# Mutating a minibinder against a DUF1292 protein

The target is a DUF1292 domain-containing protein from Bacillota.

Target sequence: MQRQYLKSKTVKVESENIQLVYHLFFSNTYYSIECFKEGYDRQEPDNYSLVEDFTDDEGEAEDFLYQLVKGKVFPIHIKDMVDDYLTMNV

Starting minibinder: MSEEDKEIAKELYNELRNILKEIAKMSPEEVYKKLFKILDKYKEKADEALKEIIERLQRMIKKSIESGDVSPEALISLIRWFMDRIEFLLR

Predicted starting complex, target first:
Amino acid sequence: MQRQYLKSKTVKVESENIQLVYHLFFSNTYYSIECFKEGYDRQEPDNYSLVEDFTDDEGEAEDFLYQLVKGKVFPIHIKDMVDDYLTMNV
Amino acid sequence: MSEEDKEIAKELYNELRNILKEIAKMSPEEVYKKLFKILDKYKEKADEALKEIIERLQRMIKKSIESGDVSPEALISLIRWFMDRIEFLLR
């Protein structure tokens, strides 16, 4: 079985009949995270969130993705959790 | 973090854990009301880092209420996220 090394990783989870999609990707030396409700209008801010360039560390990016997936975090909370995650080492 | 803030953080952690123990018996509205009451109490006592954590949790709860994105799973996860953050500060 071949493990995919991270340049882009998508994980889907279900919460209350809503399919939540998390897309972690690497671009221009930084990782970014995208979260949305599958099948919903992405122009509606409650259904979609994108946080660009939040870390350059692969370990941090993968750990954060894991925590979002485990927590079934909704798009409305992504930015707050990124901010919280980034201030943990102050 | 001050020793006073460490005691406040331990108290808040226990309050959040108690909510988790009872959460299956509570409506989301009851949980939100209790959380705001607890967070307001400890926000007044807390300084700097702990106060920021409390204020962030309050903002996230407000967003859940305003959006209508309320699920028991997500609410449990949110509480656990902040319990983990508090525990990390205590290290």
């Amino acid at each position: 079985m071949q493990r995919q090394y991270l340049k882009s990783k998508t994980v889907k989870v279900e919460s209350e009949n809503i399919q939540l999609v998390y897309h972690l990707f690497f671009s221009n030396t930084y990782y970014s995270i995208e979260c949305f409700k599958e099948g919903y209008d992405r122009q509606e801010p409650d259904n979609y969130s994108l946080v660009e360039d939040f870390t350059d560390d692969e370990g941090e990016a993968e750990d954060f993705l894991y925590q979002l997936v485990k927590g079934k975090v909704f798009p409305i909370h992504i930015k707050d959790m990124v901010d919280d995650y980034l201030t943990m080492n102050v | 973090m001050s020793e006073e803030d460490k005691e406040i953080a331990k108290e808040l952690y226990n309050e959040l854990r108690n909510i988790l123990k009872e959460i299956a018996k509570m409506s989301p509205e009851e949980v939100y009301k209790k959380l705001f009451k607890i967070l307001d109490k400890y926000k007044e006592k807390a300084d700097e880092a702990l106060k920021e954590i409390i204020e962030r949790l309050q903002r996230m709860i407000k967003k859940s209420i305003e959006s209508g994105d309320v699920s028991p799973e997500a609410l449990i996860s949110l509480i656990r996220w902040f319990m983990d953050r508090i525990e990390f500060l205590l290290r």

All structures and effects on binding here are computed from a model's assessment of the interface, not measured.

## 1. Position 77

The first variant changes S to Q at position 77, in the binder's fourth helix, where serine touches only target G71. The mutation is predicted to be neutral, and the starting sequence remains the working design. Glutamine also reaches target K70, but binder A74 loses contact with target F74, so the two changes may offset each other.

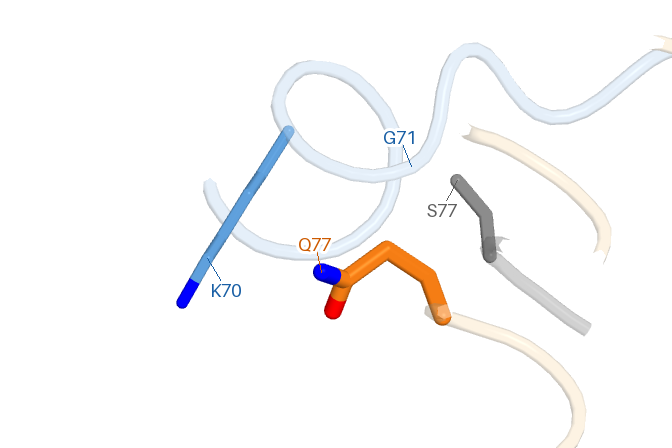
S to Q at binder position 77 beside target K70 and G71, with the old side chain gray, the new one orange and target residues blue. Each close-up shows one of several predicted models, with close polar atoms joined by dashes; only those that persist from model to model count as bonds in the text.

## 2. Position 77

The same serine, next to target G71, now changes from S to F. This variant scores above the working design and replaces it. Phenylalanine contacts target Q67, G71, V73 and M81, although binder F88 loses target M88. Glycine has no side chain, so it probably leaves room for a ring to lie against the helix and reach the nonpolar valine and methionine.

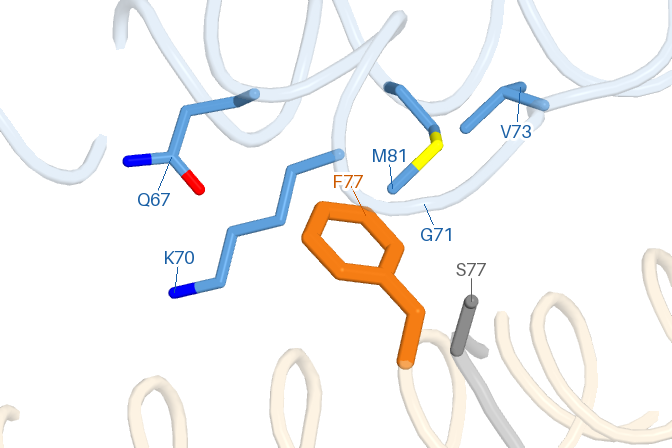
S to F at binder position 77, with target Q67, K70, G71, V73 and M81.

## 3. Positions 63 and 69

Two mutations come together: K to Y at position 63, in the third helix, and D to H at position 69, in the following loop. The lysine touches target I76 and forms a salt bridge with D80; the aspartate pairs with target K37 and touches F74. The variant ranks far lower and is discarded. The model cannot place it reliably, so its contacts are unknown. Removing two complementary charges is a plausible cause, though their shares cannot be separated.

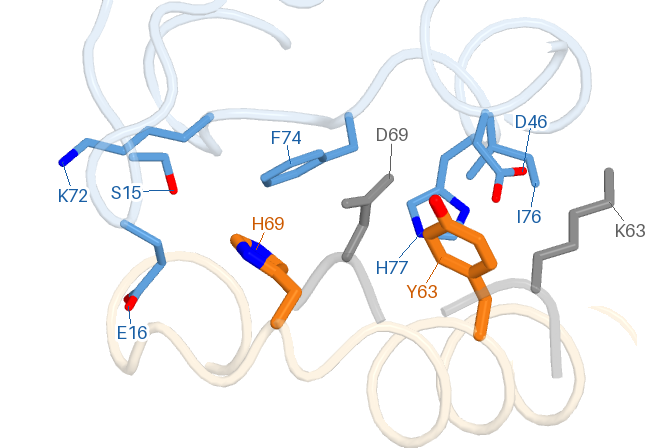
K to Y at binder position 63 and D to H at position 69, with target residues including D46, F74, I76 and H77.

## 4. Positions 70 and 77

This variant combines V to I at position 70 with F to A at position 77. The loop valine grazes target E16 and F74, while the phenylalanine contacts target Q67, G71, V73 and M81. The pair is predicted to diminish binding and is dropped. Isoleucine only brushes target E16, alanine retains just G71, and binder W81 loses target Y85. Removing the ring probably matters most, consistent with the earlier gain over serine.

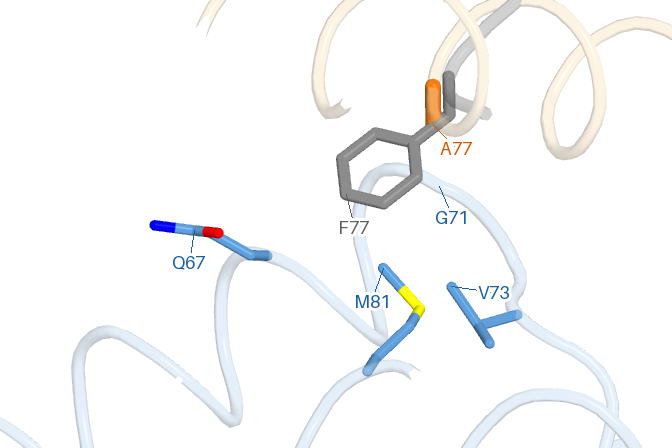
F to A at binder position 77, with target Q67, G71, V73 and M81.

## 5. Positions 73 and 81

The fourth helix receives E to V at position 73 and W to Y at position 81. The glutamate forms a salt bridge with target K72 but lies near the like-charged E16. The tryptophan contacts target Q67, M81, Y85 and M88 and hydrogen-bonds to D84.

The variant outperforms the working design in silico, and both mutations are carried forward. Valine still touches target K72, tyrosine keeps target M81 and the bond to D84, and binder R56 gains contact with target D83. Relief of charge repulsion, or a better-seated phenol, may outweigh the lost contacts; neither mutation is tested alone.

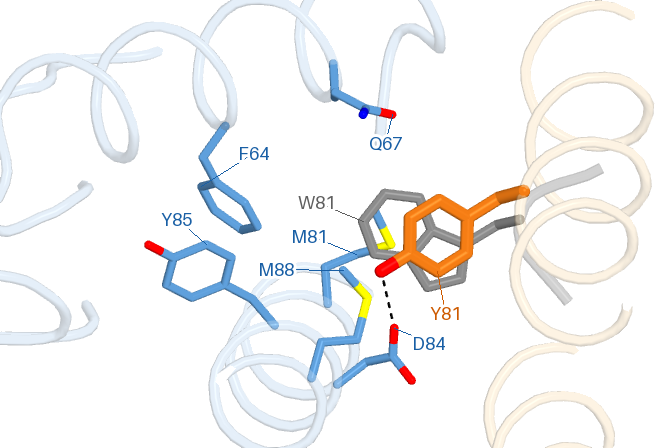
W to Y at binder position 81, with target F64, Q67, M81, D84, Y85 and M88.

## 6. Positions 56 and 77

Next come R to K at position 56, in the third helix, and F to H at position 77. The arginine touches target D83 and forms a salt bridge with D84; the phenylalanine covers the patch around target G71. Together they are predicted to be deleterious, and neither is kept. Lysine preserves the salt bridge but loses target D83. Histidine hydrogen-bonds to target Q67 but gives up V73 and M81, suggesting that polar bonds may be a poor exchange for nonpolar contact here.

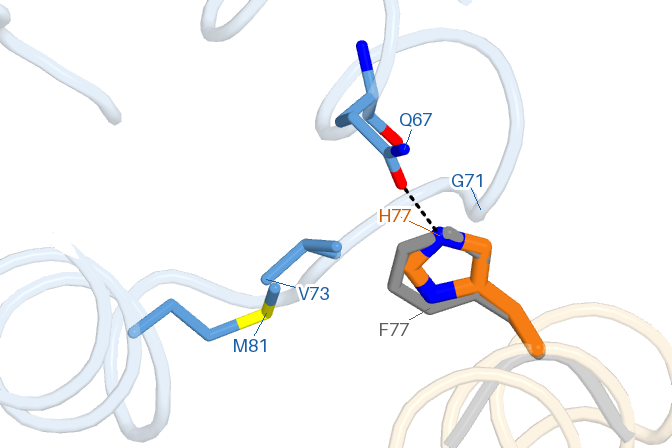
F to H at binder position 77, with target Q67, G71, V73 and M81.

## 7. Positions 59 and 85

The mutations are R to H at position 59 and R to Q at position 85. Binder R59 only skims target D80, whereas R85, in the fourth helix, touches target M88 and forms a salt bridge with D84. The variant scores far below the working design and is set aside.

Histidine remains peripheral, and glutamine offers only a neutral hydrogen bond to target D84. Binder R56 loses target D83, though K63 adds contacts with target I76 and H77. Withdrawing two positive charges from an acidic surface probably explains the drop, with position 85 the likelier contributor.

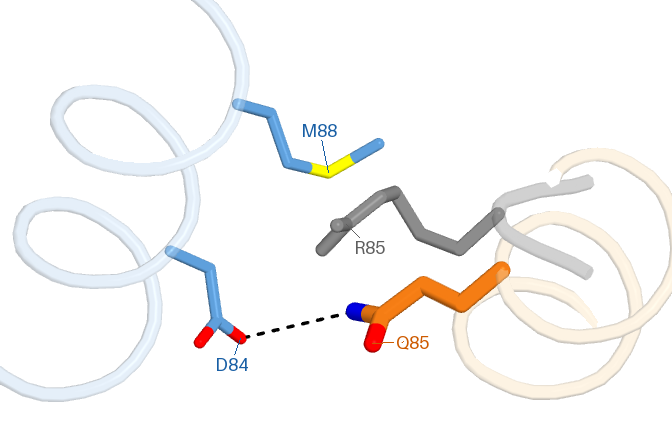
R to Q at binder position 85, with target D84 and M88.

## 8. Positions 56 and 60

Here R to K at position 56 accompanies M to I at position 60. The arginine engages target D83 and D84. The methionine, one helical turn away, contacts target H77, D80 and M81, with a backbone hydrogen bond to H77. This combination underperforms in silico, leaving the working design unchanged. Lysine loses target D83 and isoleucine loses target M81, although binder L78 picks up the latter. Both replacements are shorter, so reduced reach may be responsible.

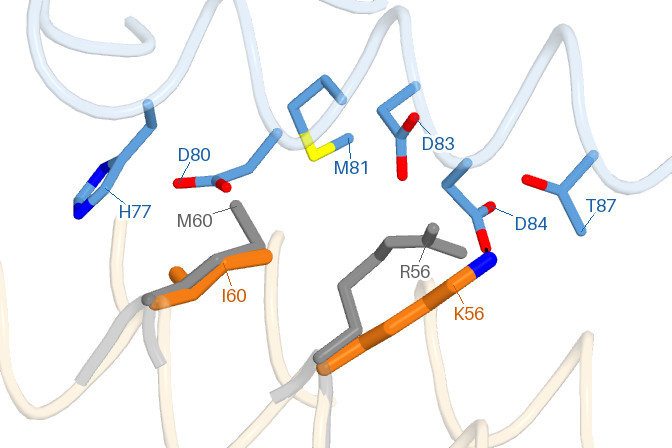
R to K at binder position 56 and M to I at position 60, with target H77, D80, M81, D83, D84 and T87.

## 9. Positions 67 and 77

This variant makes S to V at position 67, in the third helix, and F to Y at position 77. The serine touches target I76, and the phenylalanine meets target Q67, G71, V73 and M81. A large loss of binding is predicted, and the pair is rejected.

Valine adds target D46, while tyrosine largely preserves the ring contacts and hydrogen-bonds to target Q67. These contacts do not explain the drop. Burying a hydroxyl, or placing valine against an aspartate, could carry a cost.

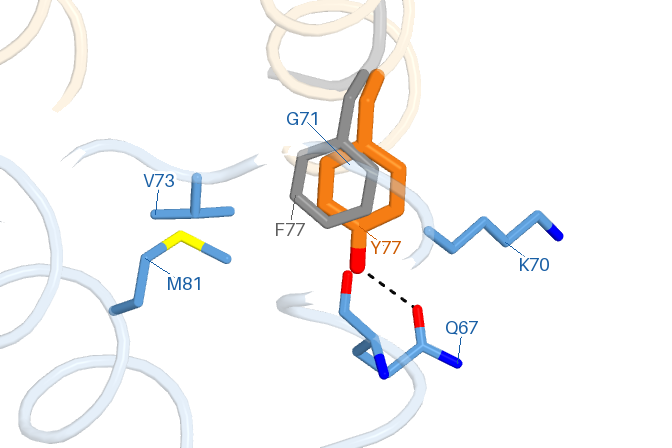
F to Y at binder position 77, with target Q67, K70, G71, V73 and M81.

## 10. Positions 63 and 85

The changes are K to I at position 63 and R to Y at position 85. The lysine pairs with target D80 and touches I76; the arginine pairs with target D84 and touches M88. The variant ranks far lower and is not retained. Its binding geometry is too uncertain to assign contacts. Neither replacement can form a salt bridge, which again suggests that the target's acidic helix favors positive partners.

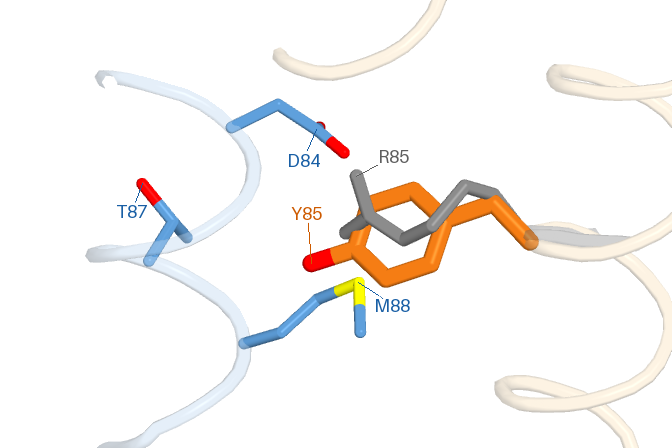
R to Y at binder position 85, with the variant overlaid on the earlier design's pose beside target D84, T87 and M88.

## 11. Positions 74 and 78

The fourth helix takes A to Q at position 74 and L to F at position 78. The alanine touches target F74, and the leucine makes only marginal contact with target H77. The pair is predicted to boost binding greatly, and this variant becomes the working design.

Glutamine keeps contact with target F74 and hydrogen-bonds to its backbone, while phenylalanine rests against target V73 and H77. Binder K63 and S67 lose target I76, and binder M60 loses its backbone bond. A closer fit to the target loop appears to outweigh these losses, though the credit cannot be divided between the mutations.

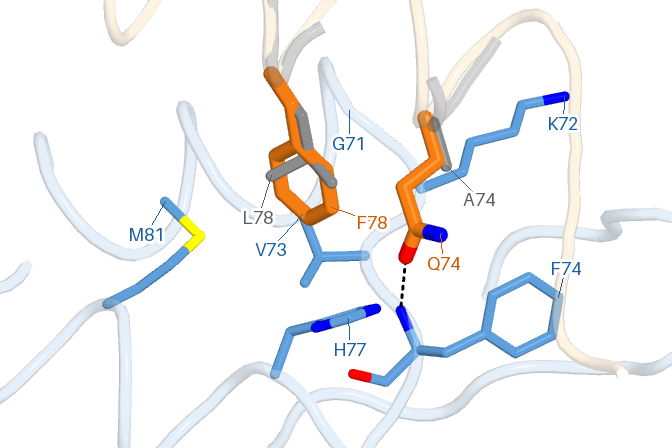
A to Q at binder position 74 and L to F at position 78, with target G71, K72, V73, F74, H77 and M81.

## 12. Positions 38 and 60

This variant pairs I to V at position 38 with M to I at position 60. The isoleucine, in the second helix, has no consistent target contact; the methionine touches target H77 and D80. The variant scores below the working design and is dropped.

Valine stays clear of the target. The new isoleucine keeps both contacts and adds a backbone bond to target H77. However, binder Q74 loses its bond to target F74, and binder V73 loses target G71, hinting at a shifted fit along the loop.

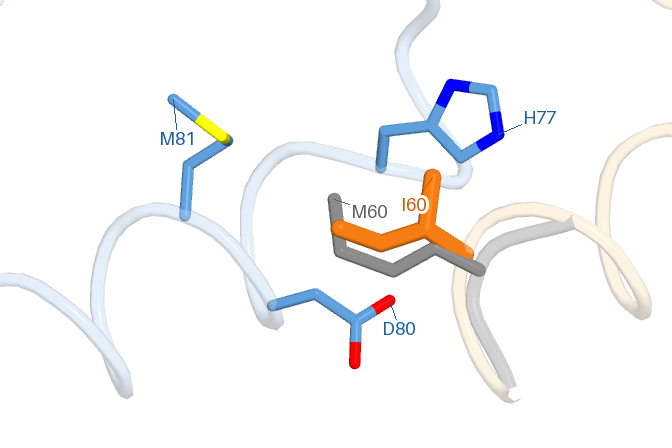
M to I at binder position 60, with target H77, D80 and M81.

## 13. Positions 56 and 69

Both mutations conserve charge: R to K at position 56 and D to E at position 69. The arginine now bonds to the backbone of target D80 as well as engaging D83 and D84. The aspartate pairs with target K37 and touches F74. The combination is predicted to diminish binding and is not adopted.

Both salt bridges survive, but lysine loses target D80 and D83, and the longer glutamate approaches the like-charged target D46. Binder S71 also loses target E16. Side-chain geometry seems to matter alongside charge.

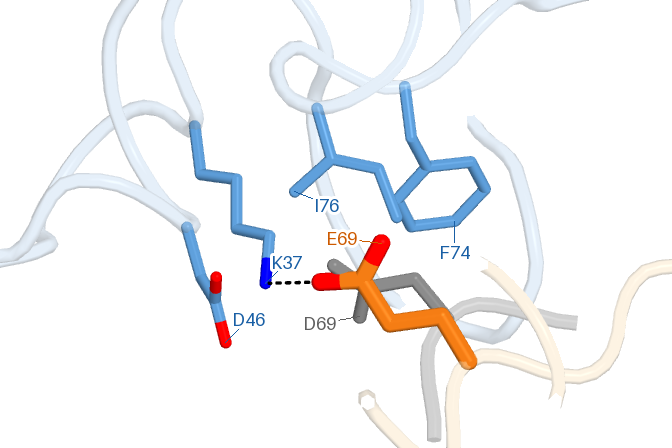
D to E at binder position 69, with target K37, D46, F74 and I76.

## 14. Position 80

A single mutation, R to E at position 80, reverses the charge of a fourth-helix residue with no persistent target contact. Predicted binding is essentially unchanged, and the working design keeps arginine. Glutamate also stays out of contact, although binder D69 now lies near target D46. The position is probably too far from the target for its charge to matter much.

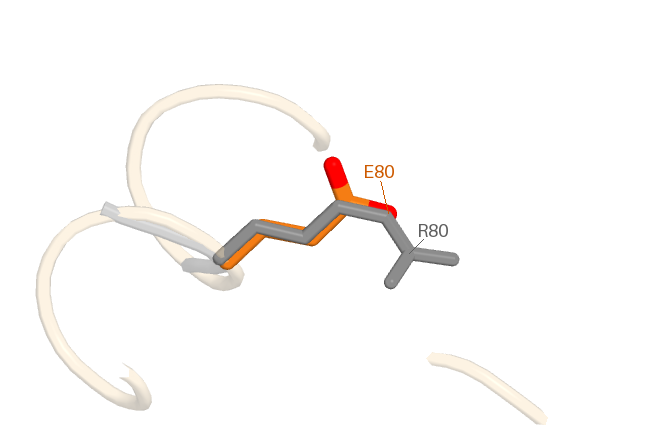
R to E at binder position 80, with no target residue close enough to be drawn.

## 15. Position 60

M to I at position 60 is now made alone, replacing the methionine that touches target H77 and D80. It is predicted to be deleterious, so methionine stays. Isoleucine keeps those contacts and adds a backbone bond to target H77. Binder F78 gains target M81, but binder Q74 trades its bond to target F74 for one to H77, and binder V73 loses target G71.

The stiff, branched side chain may displace the binder slightly. This mutation alone could account for the predicted losses in variants 8 and 12.

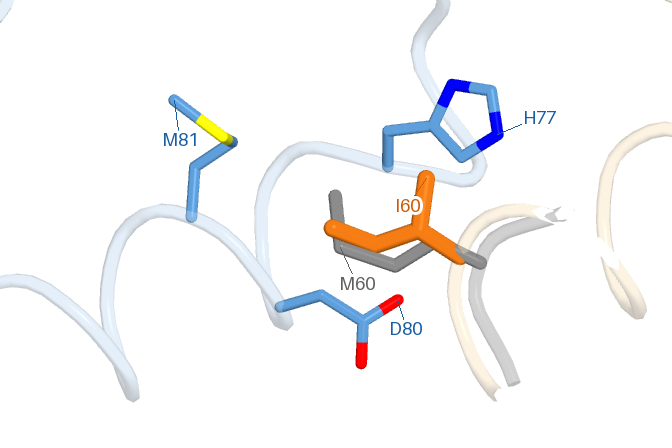
M to I at binder position 60, with target H77, D80 and M81.

## 16. Positions 64 and 85

This variant introduces S to I at position 64 and R to L at position 85. The serine, in the third helix, hydrogen-bonds to target H77; the arginine forms a salt bridge with target D84 and touches M88. The variant underperforms by a wide margin in silico and is discarded. No dependable arrangement of the complex emerges. Neither nonpolar side chain can reproduce the polar interaction it replaces, which probably contributes.

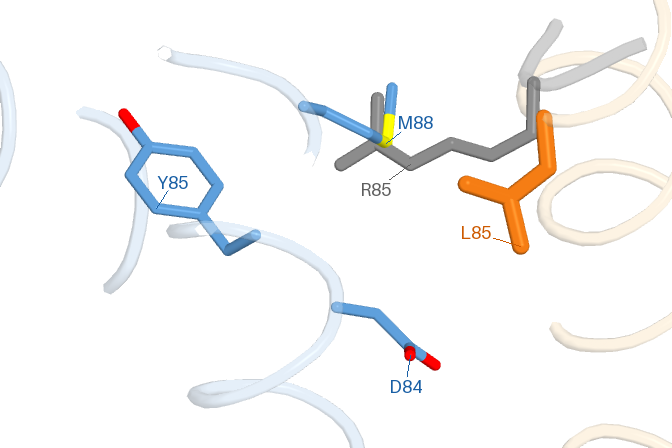
R to L at binder position 85, with target D84, Y85 and M88.

## What the predictions favor

The best design is variant 11, which ranks far above the start and has a confidently predicted interface. It carries E to V at position 73, A to Q at 74, S to F at 77, L to F at 78 and W to Y at 81.

Final sequence: MSEEDKEIAKELYNELRNILKEIAKMSPEEVYKKLFKILDKYKEKADEALKEIIERLQRMIKKSIESGDVSPVQLIFFIRYFMDRIEFLLR

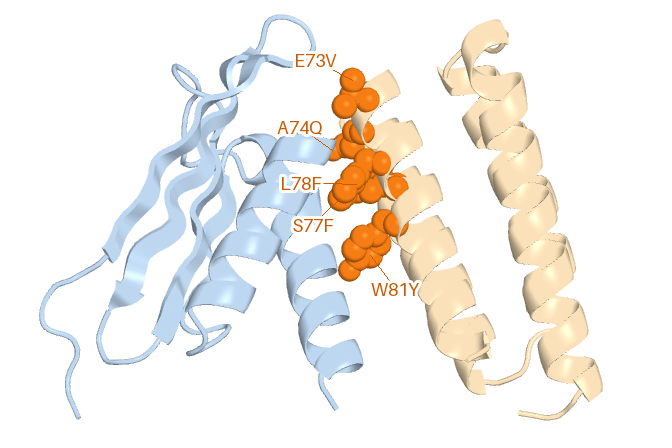
The final complex, with the target pale blue, the binder pale orange and side chains that differ from the start as orange spheres.

The predictions favor nonpolar rings over the patch formed by target G71, V73, H77 and M81. Phenylalanine at binder position 77 has the most direct support; variants with alanine, histidine or tyrosine there rank lower, though each has a second mutation. Binder F78 extends this coverage, with Q74 bonding to the target loop's backbone and V73 replacing an acid near target E16. Flexible methionine is preferred to branched isoleucine at binder position 60.

Target D80, D83 and D84 appear to want long, positive side chains, supplied by binder R56, K63 and R85, with Y81 adding a hydrogen bond. The model also favors retaining binder D69 opposite target K37 and the small, polar S64 beside target H77, although all this evidence comes from paired mutations.

The changes to avoid, by these predictions, are removing the charge at binder position 63 or 85, shortening R56, lengthening D69 toward target D46, and making position 77 smaller or more polar.